An arginine on a helix of the target, with a tyrosine and a glutamate close by, marks the site this antibody Fv faces. The target is ClpS, the adapter protein of the ATP-dependent Clp protease, from an unclassified Rhizobium.

Target sequence: MSDNDVVLKPKTKIKPKLEKPKLYKVMLFNDDYTPREFVTMVLKAVFKMSEGAGYRIMLTAHKMGSSVVVVCTKDIAETKVKEAMDYAKEAGFPLMLTAEPEE

Starting Fv: VH: EVQLQQSGAELVRPGASVKLSCTTSGFTFTPDAIHWVKQRPEQGLEWIGRLRIYDGDTKYDPKFQGKATITVDTSSNTAYLHLSSLTSEDTAVYYCDGEYYFSGTTYWGPGTSVTVSS VL: DIVMTQSPSSLTVTTGEKVTMTCKSSQSGDYKLVWYNELTWYQQKPGQSPKLLIYWASTRHSGVPDRFTGSGSGTDFTLSISGVQAEDLAVYYCQNSYSEPLTFGAGTKLELK

This is the structural model for those sequences.
């Protein structure tokens, strides 16, 4: 199969390989200027999180320096990161999010 | 460890209202949110809504809009579920469920049975 | 609202067997948000209130035996019990803990032969 071959062979039953979409993690980073309530509001508004989930992500970022927000496809991750950062720019806060490949 | 206490069983007539209570006590600390959950006899669990303790903000499942109202008295650490215009479909056990945001853990009360007479 | 679909609705097994039950979230597809660790499992024994079993998809609550294992991600989640005991007779519910309303699955009832 891999090395080859399989000379003699016949029937190899080939299973179609279903390609999984490449997933991206959206990361949220701590900073000293963005209010906690604003971070939680962005997580609820942009990522549709429950209050508890948003609070945990915000607090994790505060304590650990960063937190994973969601894992999703590249296009969704980049769109959500841009939307969240646009909210922060309009409000005058330096909130930082990224979309990074999940290993 | 964490203890939630709930008010006693209620037997009520159709069209009436009822107010159920849920209190933290003993060694417990105040949860960040109180959730209410309905379970009809021999049936599954339905999320009614939650109240965020520190500012009283509420969120409800649309099915319970107008039926259920969640309030809190922070001085007594007691949350309430008010149910209005009761029908036989409201006959159920009602649980309160305390959520601690940081740990992600939840703790359930023992439930309050409400029976709307047929 | 997010619909949580549990399967099977009931299981009948012998003590010592391994059981597996599933919970599937109605959110799907490569271009939608996937859940990140906000899936909760509860155990409700006959005549008792529900109890927290597993949170964040795979973290056992304090005091939950090692035979209970939660796994999965995205929209597909699994609860496994290795070596079922008589005390495990219960209905098992999953709950969407990510997005309000925090909907429950219909439950999987575990019965012994």
């Amino acid at each position: 199969m891999s090395d080859n071959d399989v000379v003699l062979k016949p029937k190899t039953k080939i299973k179609p390989k279903l390609e999984k979409p490449k997933l991206y993690k959206v990361m949220l980073f701590n900073d000293d200027y963005t209010p906690r309530e604003f971070v939680t509001m962005v997580l609820k508004a942009v990522f549709k999180m429950s209050e508890g989930a948003g609070y945990r992500i915000m607090l994790t970022a505060h304590k650990m320096g960063s937190s994973v927000v969601v894992v999703c496809t590249k296009d969704i991750a980049e769109t959500k990161v841009k939307e969240a950062m646009d909210y922060a720019k309009e409000a005058g806060f330096p909130l930082m999010l990224t979309a990074e490949p999940e290993e | 460890e964490v203890q939630l206490q709930q008010s006693g069983a209620e037997l009520v007539r159709p069209g009436a209202s009822v107010k159920l209570s849920c209190t933290t006590s003993g060694f417990t600390f105040t949860p960040d949110a109180i959730h209410w959950v309905k379970q009809r006899p021999e049936q599954g669990l339905e999320w009614i809504g939650r109240l965020r303790i520190y500012d009283g903000d509420t969120k409800y499942d649309p099915k319970f809009q107008g039926k259920a109202t969640i309030t809190v008295d922070t001085s007594s650490n007691t949350a309430y579920l008010h149910l209005s215009s009761l029908t036989s479909e409201d006959t159920a056990v009602y649980y309160c469920d305390g959520e601690y945001y940081f740990s992600g853990t939840t703790y359930w009360g023992p439930g309050t049975s409400v029976t709307v007479s047929s | 609202d997010i619909v949580m679909t549990q399967s099977p609705s009931s299981l009948t097994v012998t003590t010592g067997e391994k059981v597996t039950m599933t919970c599937k979230s109605s959110q799907s597809g490569d271009y939608k948000l996937v859940w990140y660790n906000e899936l909760t499992w509860y155990q409700q024994k006959p005549g008792q209130s529900p109890k927290l079993l597993i949170y964040w998809a795979s973290t056992r609550h304090s005091g939950v035996p090692d035979r209970f294992t939660g796994s999965g991600s995205g929209t597909d989640f699994t609860l496994s019990i290795s070596g079922v005991q008589a005390e495990d007779l219960a209905v098992y519910y999953c709950q969407n803990s990510y997005s309000e309303p925090l909907t429950f699955g219909a439950g999987t009832k575990l019965e012994l032969k």

Numbering runs sequentially along each chain rather than by an antibody convention. All structures and effects on binding here are computed, not measured.

That arginine is target R56. Initially it forms a salt bridge with light-chain E38, lies against light-chain W56 and hydrogen-bonds to the backbone of heavy-chain Y101. Elsewhere, light-chain CDR-L1 covers the target strand at V70 and V71, while CDR-L3 follows the target loop around S50. Each step mutates the incumbent, the best design so far, and is compared with it.

## Step 1: Smaller side chains

In this model, heavy-chain Y101S with light-chain E100D appears to leave the Fv worse at binding. The tyrosine, in CDR-H3, covers target E51, G52 and Y55, and the glutamate, in CDR-L3, rests on target S50. The variant cannot be placed reliably, but shortening both side chains plausibly gives up packing.

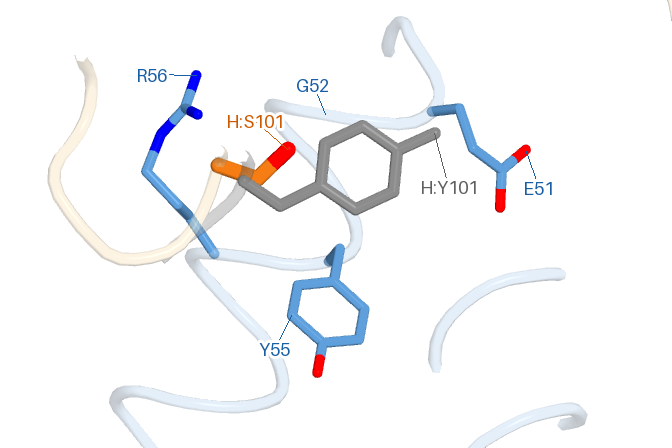
Heavy-chain Y101S on the earlier pose, with the old side chain gray, the new one orange and target E51, G52, Y55 and R56 blue. The close-ups each come from a single predicted structure, whose polar contacts are dashed; some don't hold up in repeat predictions, and the text doesn't count them.

## Step 2: Aromatics in CDR-L1

Light-chain Y31Q and V34F leave the Fv a much weaker predicted binder. Originally Y31 meets target I76 and V34 meets target V71. The new pose is uncertain; glutamine may cover the isoleucine poorly, or phenylalanine may crowd the strand.

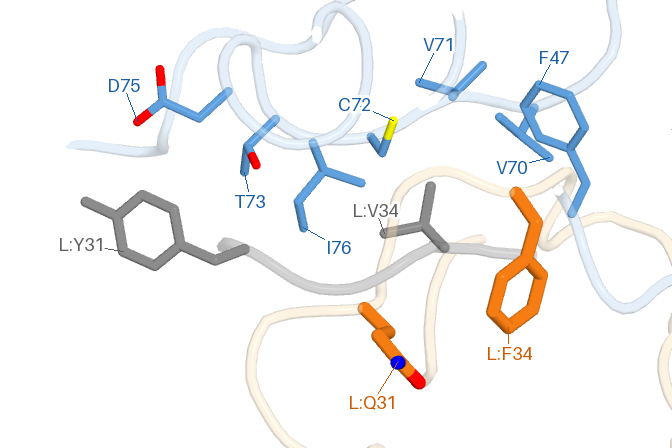
Light-chain Y31Q and V34F on the earlier pose, near target V70, V71 and I76.

## Step 3: Charges in CDR-L1

The variant carrying light-chain D30K and L33D behaves as a severely compromised binder in the prediction. D30 only grazes target T73 and I76, whereas L33 sits on target V70. No dependable pose emerges, though a carboxylate facing that hydrophobic strand is the likelier culprit.

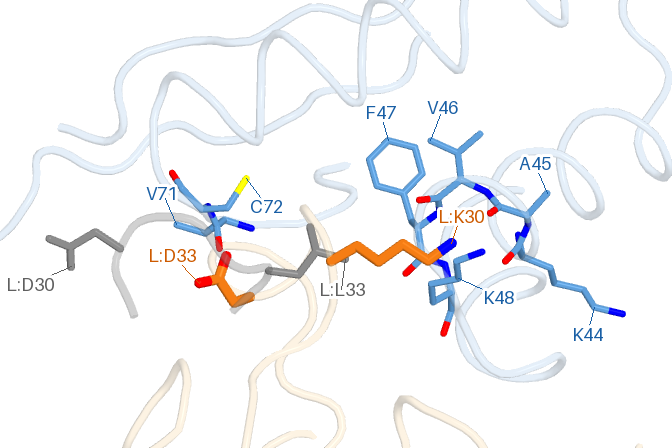
Light-chain L33D and D30K on the earlier pose, near target F47, K48 and V71.

## Step 4: Heavy-chain 102 and light-chain 97

Under heavy-chain F102W and light-chain S97R, predicted binding is better. The larger ring in CDR-H3 keeps phenylalanine's contact with target L59 and extends to target K63. Light-chain R97 hydrogen-bonds to target S50 through its backbone, just as serine does. The added packing may explain the gain, though neither mutation is tested alone. Both go forward.

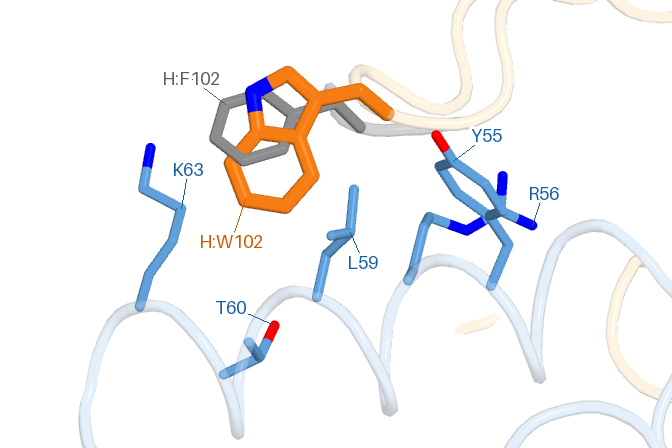
Heavy-chain F102W beside target Y55, L59 and K63.

## Step 5: Heavy-chain charges

Heavy-chain R50K with W102E appears, in this model, to make the Fv better at binding. K50, in CDR-H2, remains near the like charge of target K44 but gains a salt bridge with target E51. E102 keeps target L59, adds target Y55 and pairs with target K63. Glutamate suits this spot in principle, offering methylenes to the hydrophobic residues and a carboxylate to the lysine.

The pose also shifts. Heavy-chain Y54 reaches target E37, light-chain E100 pairs with target K44, and light-chain E38 gives up target A53 while hydrogen-bonding to target S50. Light-chain R97 and Y98 lose backbone bonds to that serine. The gain may therefore be spread across the interface, and this variant becomes the incumbent.

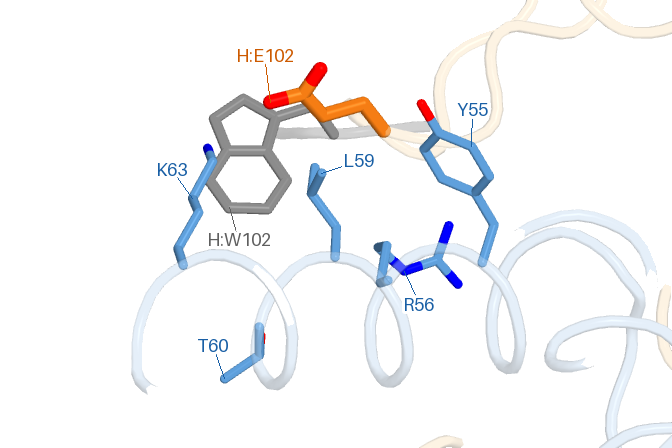
Heavy-chain W102E beside target Y55, L59 and K63.

## Step 6: A tyrosine in each chain

Heavy-chain Y54I and light-chain Y31N leave the Fv a weaker predicted binder. Isoleucine maintains the CDR-H2 contact with target E37. In the incumbent's pose, light-chain Y31 lies across target F47, K48 and M49 and hydrogen-bonds to the K48 backbone; asparagine merely brushes target K80 as the pose moves. That lost coverage probably matters more.

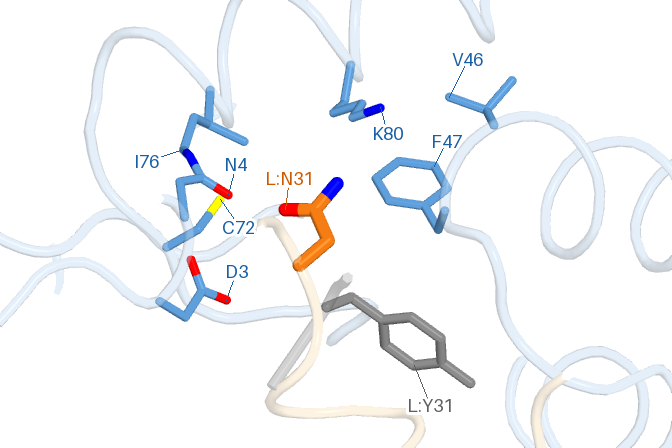
Light-chain Y31N near target F47, I76 and K80.

## Step 7: Heavy-chain 102 and light-chain 99

The variant with heavy-chain E102W and light-chain S99I behaves, as modelled, as a badly compromised binder. Tryptophan loses target L59 and the salt bridge with K63, hardly reaching Y55. Isoleucine, replacing a serine with no stable contact, only skims target K48 and S50. The Fv shifts, and heavy-chain K50 and Y54 lose target E51 and E37, respectively. Since tryptophan is part of the gain in step 4, its fit seems to depend on its surroundings.

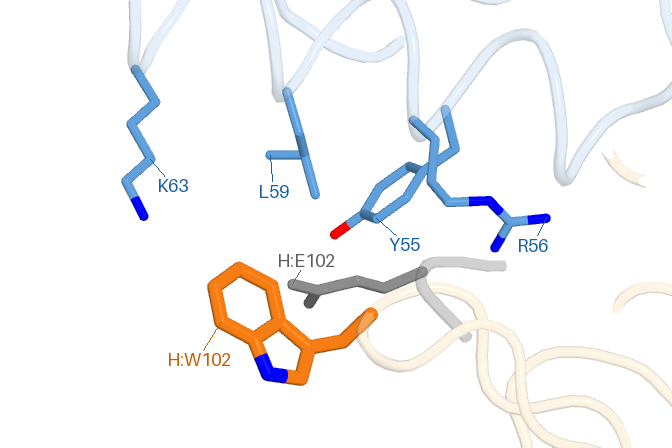
Heavy-chain E102W near target Y55, L59 and K63.

## Step 8: An added carbon in each chain

Under heavy-chain G104S and light-chain V34I, predicted binding is far worse. G104, in CDR-H3, lightly touches target R56, and V34 now rests on target V70. The variant has no trustworthy pose, and the old contacts do not explain so large a loss. Tight space or a backbone that needs glycine are possibilities.

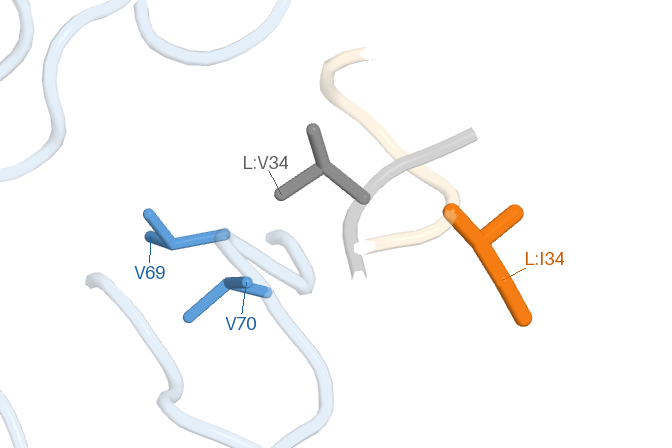
Light-chain V34I beside target V69 and V70.

## Step 9: Heavy-chain 101 and light-chain 34

In this model, heavy-chain Y101F with light-chain V34R appears to leave the Fv far worse at binding. Phenylalanine keeps the ring but lacks the hydroxyl for the incumbent's hydrogen bond to target E51. Arginine brings a long, charged side chain where valine meets target V70. Either could hurt, and the pose is too uncertain to separate them.

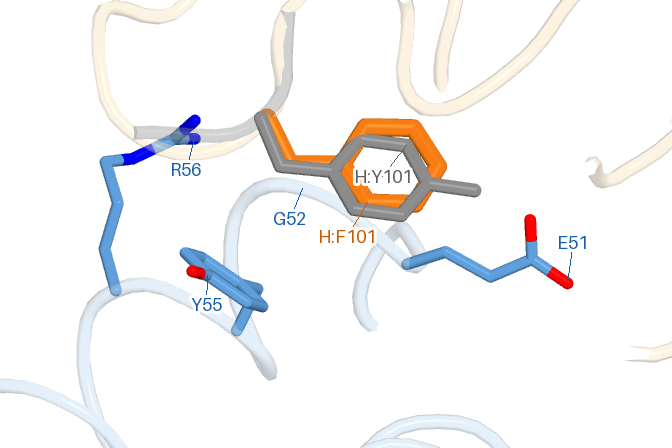
Heavy-chain Y101F on the earlier pose, beside target E51, G52, Y55 and R56.

## Step 10: Light-chain polar groups

Light-chain Y31F and E38N leave a much weaker predicted binder. Y31F removes the hydroxyl that presumably bonds to the target K48 backbone. E38, in CDR-L1, engages target S50 and R56, and neutral asparagine cannot reproduce its salt bridge. The variant finds no convincing position, which would fit the loss of these polar anchors.

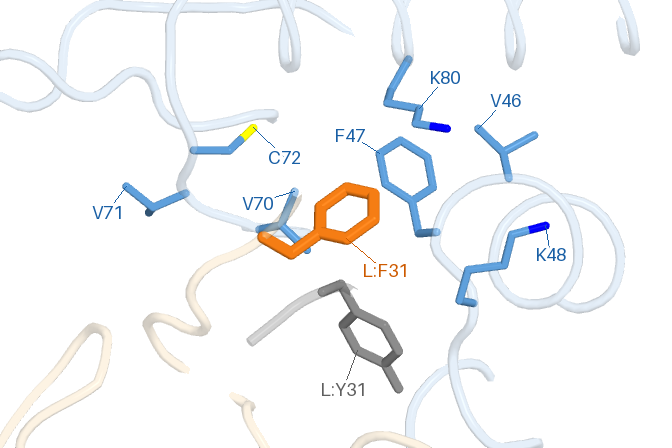
Light-chain Y31F near target F47, K48 and V70.

## Step 11: Isoleucine in both chains

With heavy-chain E102I and light-chain L33I, the variant behaves as a heavily compromised binder in the model. The first removes the charge facing target K63; the second moves a branch point toward the backbone where leucine now meets target V71. The new contacts are unresolved, but hydrophobicity alone seems insufficient, and shape may matter.

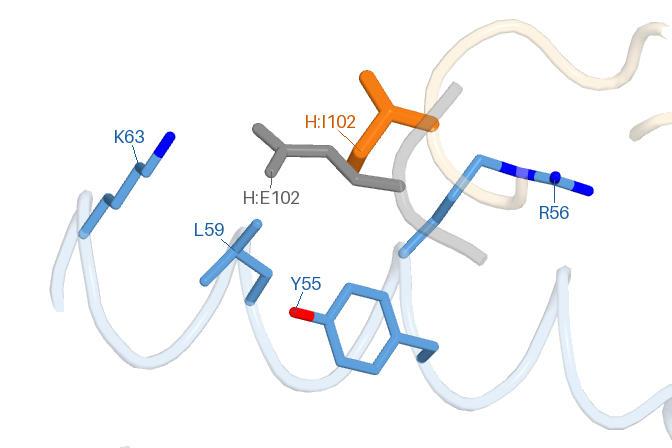
Heavy-chain E102I near target Y55, L59 and K63.

## Step 12: Around target R56

Under heavy-chain Y101M and light-chain E38K, computed binding is far worse. Methionine offers neither a flat ring for target G52 and Y55 nor a hydroxyl for target E51. Lysine replaces the acidic partner of target R56 with a like charge. No reliable pose results, and both changes are plausible causes.

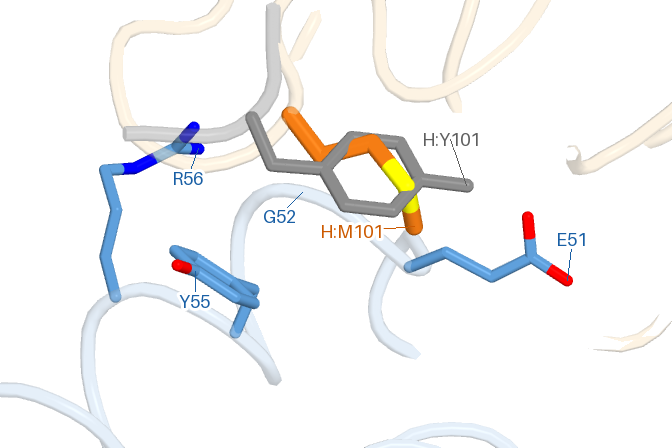
Heavy-chain Y101M on the earlier pose, beside target E51, G52, Y55 and R56.

## Step 13: Heavy-chain 104 and light-chain 38

Heavy-chain G104E with light-chain E38K appears to leave the modelled Fv far worse at binding. An acid replacing the glycine near target R56 might conceivably make up for the lost salt bridge, but the placement is again doubtful. Repulsion at light-chain 38 would fit both this step and the previous one, although losing the glycine may contribute.

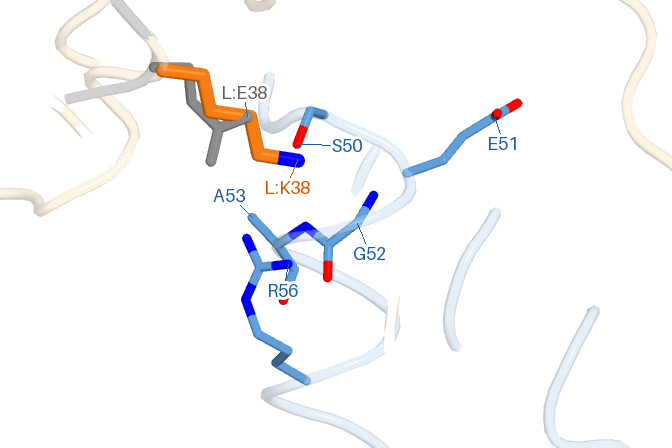
Light-chain E38K on the earlier pose, near target S50, A53 and R56.

## Step 14: CDR-L1 tyrosines

Light-chain Y31R and Y36L leave the Fv a far weaker predicted binder. In the incumbent, Y31 covers the target's F47 to M49 stretch and Y36 covers target A53. The variant's pose is undetermined. Both rings are gone, and arginine near target K48 may add repulsion.

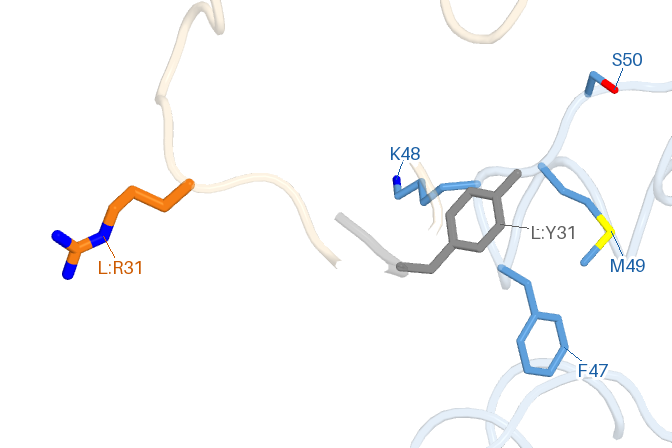
Light-chain Y31R on the earlier pose, beside target F47, K48, M49 and S50.

## Step 15: Tyrosines in CDR-H3 and CDR-L3

The variant bearing heavy-chain Y101D and light-chain Y98Q behaves as a severely compromised binder by prediction. Light-chain Y98 has only glancing contact with target K48 and S50 in the incumbent. Although the new pose is unreliable, suspicion falls on aspartate, which removes the packed ring and puts negative charge beside target E51.

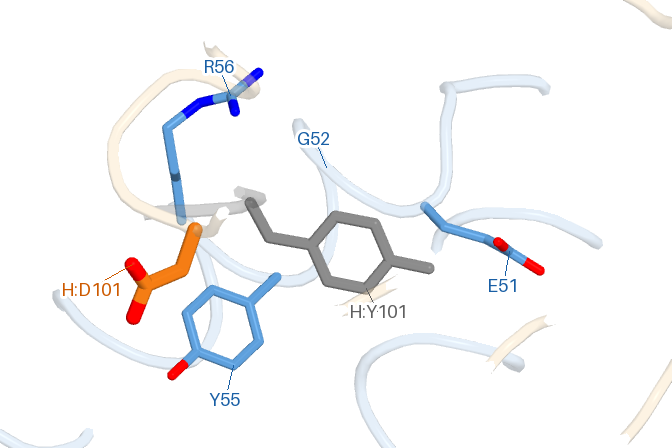
Heavy-chain Y101D on the earlier pose, beside target E51, G52, Y55 and R56.

## Step 16: Light-chain 32 and 99

Under light-chain K32I and S99I, predicted binding is better. Neither original residue holds a consistent contact, whereas I32 meets target L23 and I99 lies against target K48 and M49, plausibly adding hydrophobic packing.

The pose shifts so that light-chain Y31, V34 and E38 regain target I76, V71 and A53, respectively. Heavy-chain Y54's packing on target E37, heavy-chain E102's salt bridge and light-chain E38's bond to target S50 are lost. S99I also features in the loss at step 7, so its value probably depends on context. Both mutations are kept.

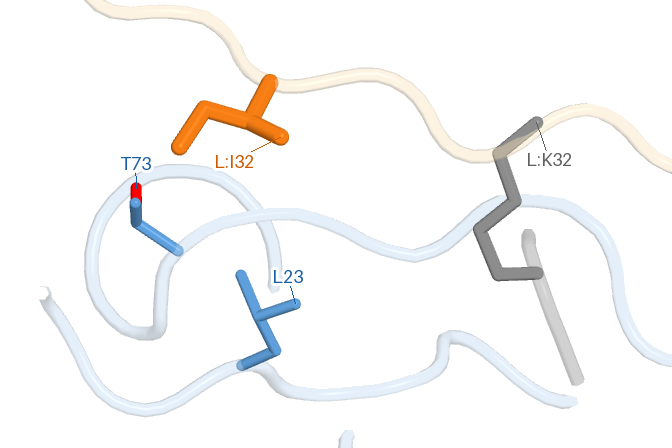
Light-chain K32I beside target L23 and T73, with the old binder laid onto the new pose.

## What this target wants

The step 16 design is the best overall, carrying heavy-chain R50K and F102E and light-chain K32I, S97R and S99I. Its predicted binding is far better than the start's, with moderate confidence in the interface.

Final Fv: VH: EVQLQQSGAELVRPGASVKLSCTTSGFTFTPDAIHWVKQRPEQGLEWIGKLRIYDGDTKYDPKFQGKATITVDTSSNTAYLHLSSLTSEDTAVYYCDGEYYESGTTYWGPGTSVTVSS VL: DIVMTQSPSSLTVTTGEKVTMTCKSSQSGDYILVWYNELTWYQQKPGQSPKLLIYWASTRHSGVPDRFTGSGSGTDFTLSISGVQAEDLAVYYCQNRYIEPLTFGAGTKLELK

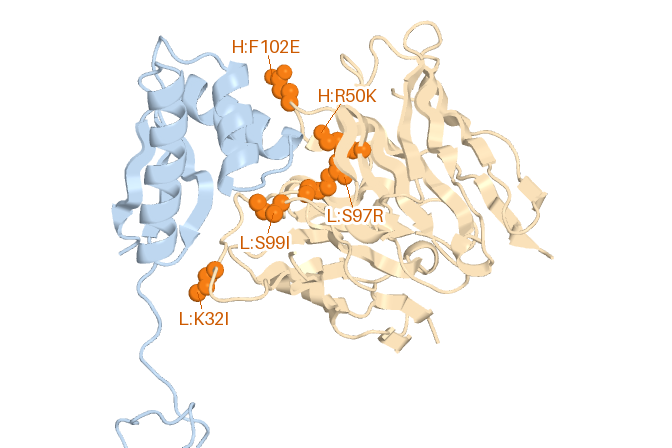
The final complex, with the target pale blue, the binder pale orange and side chains that differ from the start as orange spheres.

Mutations come in pairs throughout, so individual preferences are inferences. On the helical face, the predictions favor acids for target R56 (light-chain E38 and heavy-chain E99), with light-chain W56 alongside, and bases for target E51 (heavy-chain K50 and R52). They favor tyrosine at heavy-chain 101 over target G52 and Y55. Glutamate at heavy-chain 102 suits target Y55 and L59, even without its salt bridge to K63.

Around the strand, they favor light-chain Y31 against target C72 and I76, and aliphatic I32, L33 and V34 against target L23, V70 and V71. Along the target's K48 to S50 loop, they favor backbone hydrogen bonds from CDR-L3 and hydrophobic cover from light-chain Y98 and I99.

They disfavor removing or reversing the charge at light-chain 38, putting charges at light-chain 33 or 34, enlarging light-chain V34 or heavy-chain G104, and replacing heavy-chain Y101 or light-chain Y31.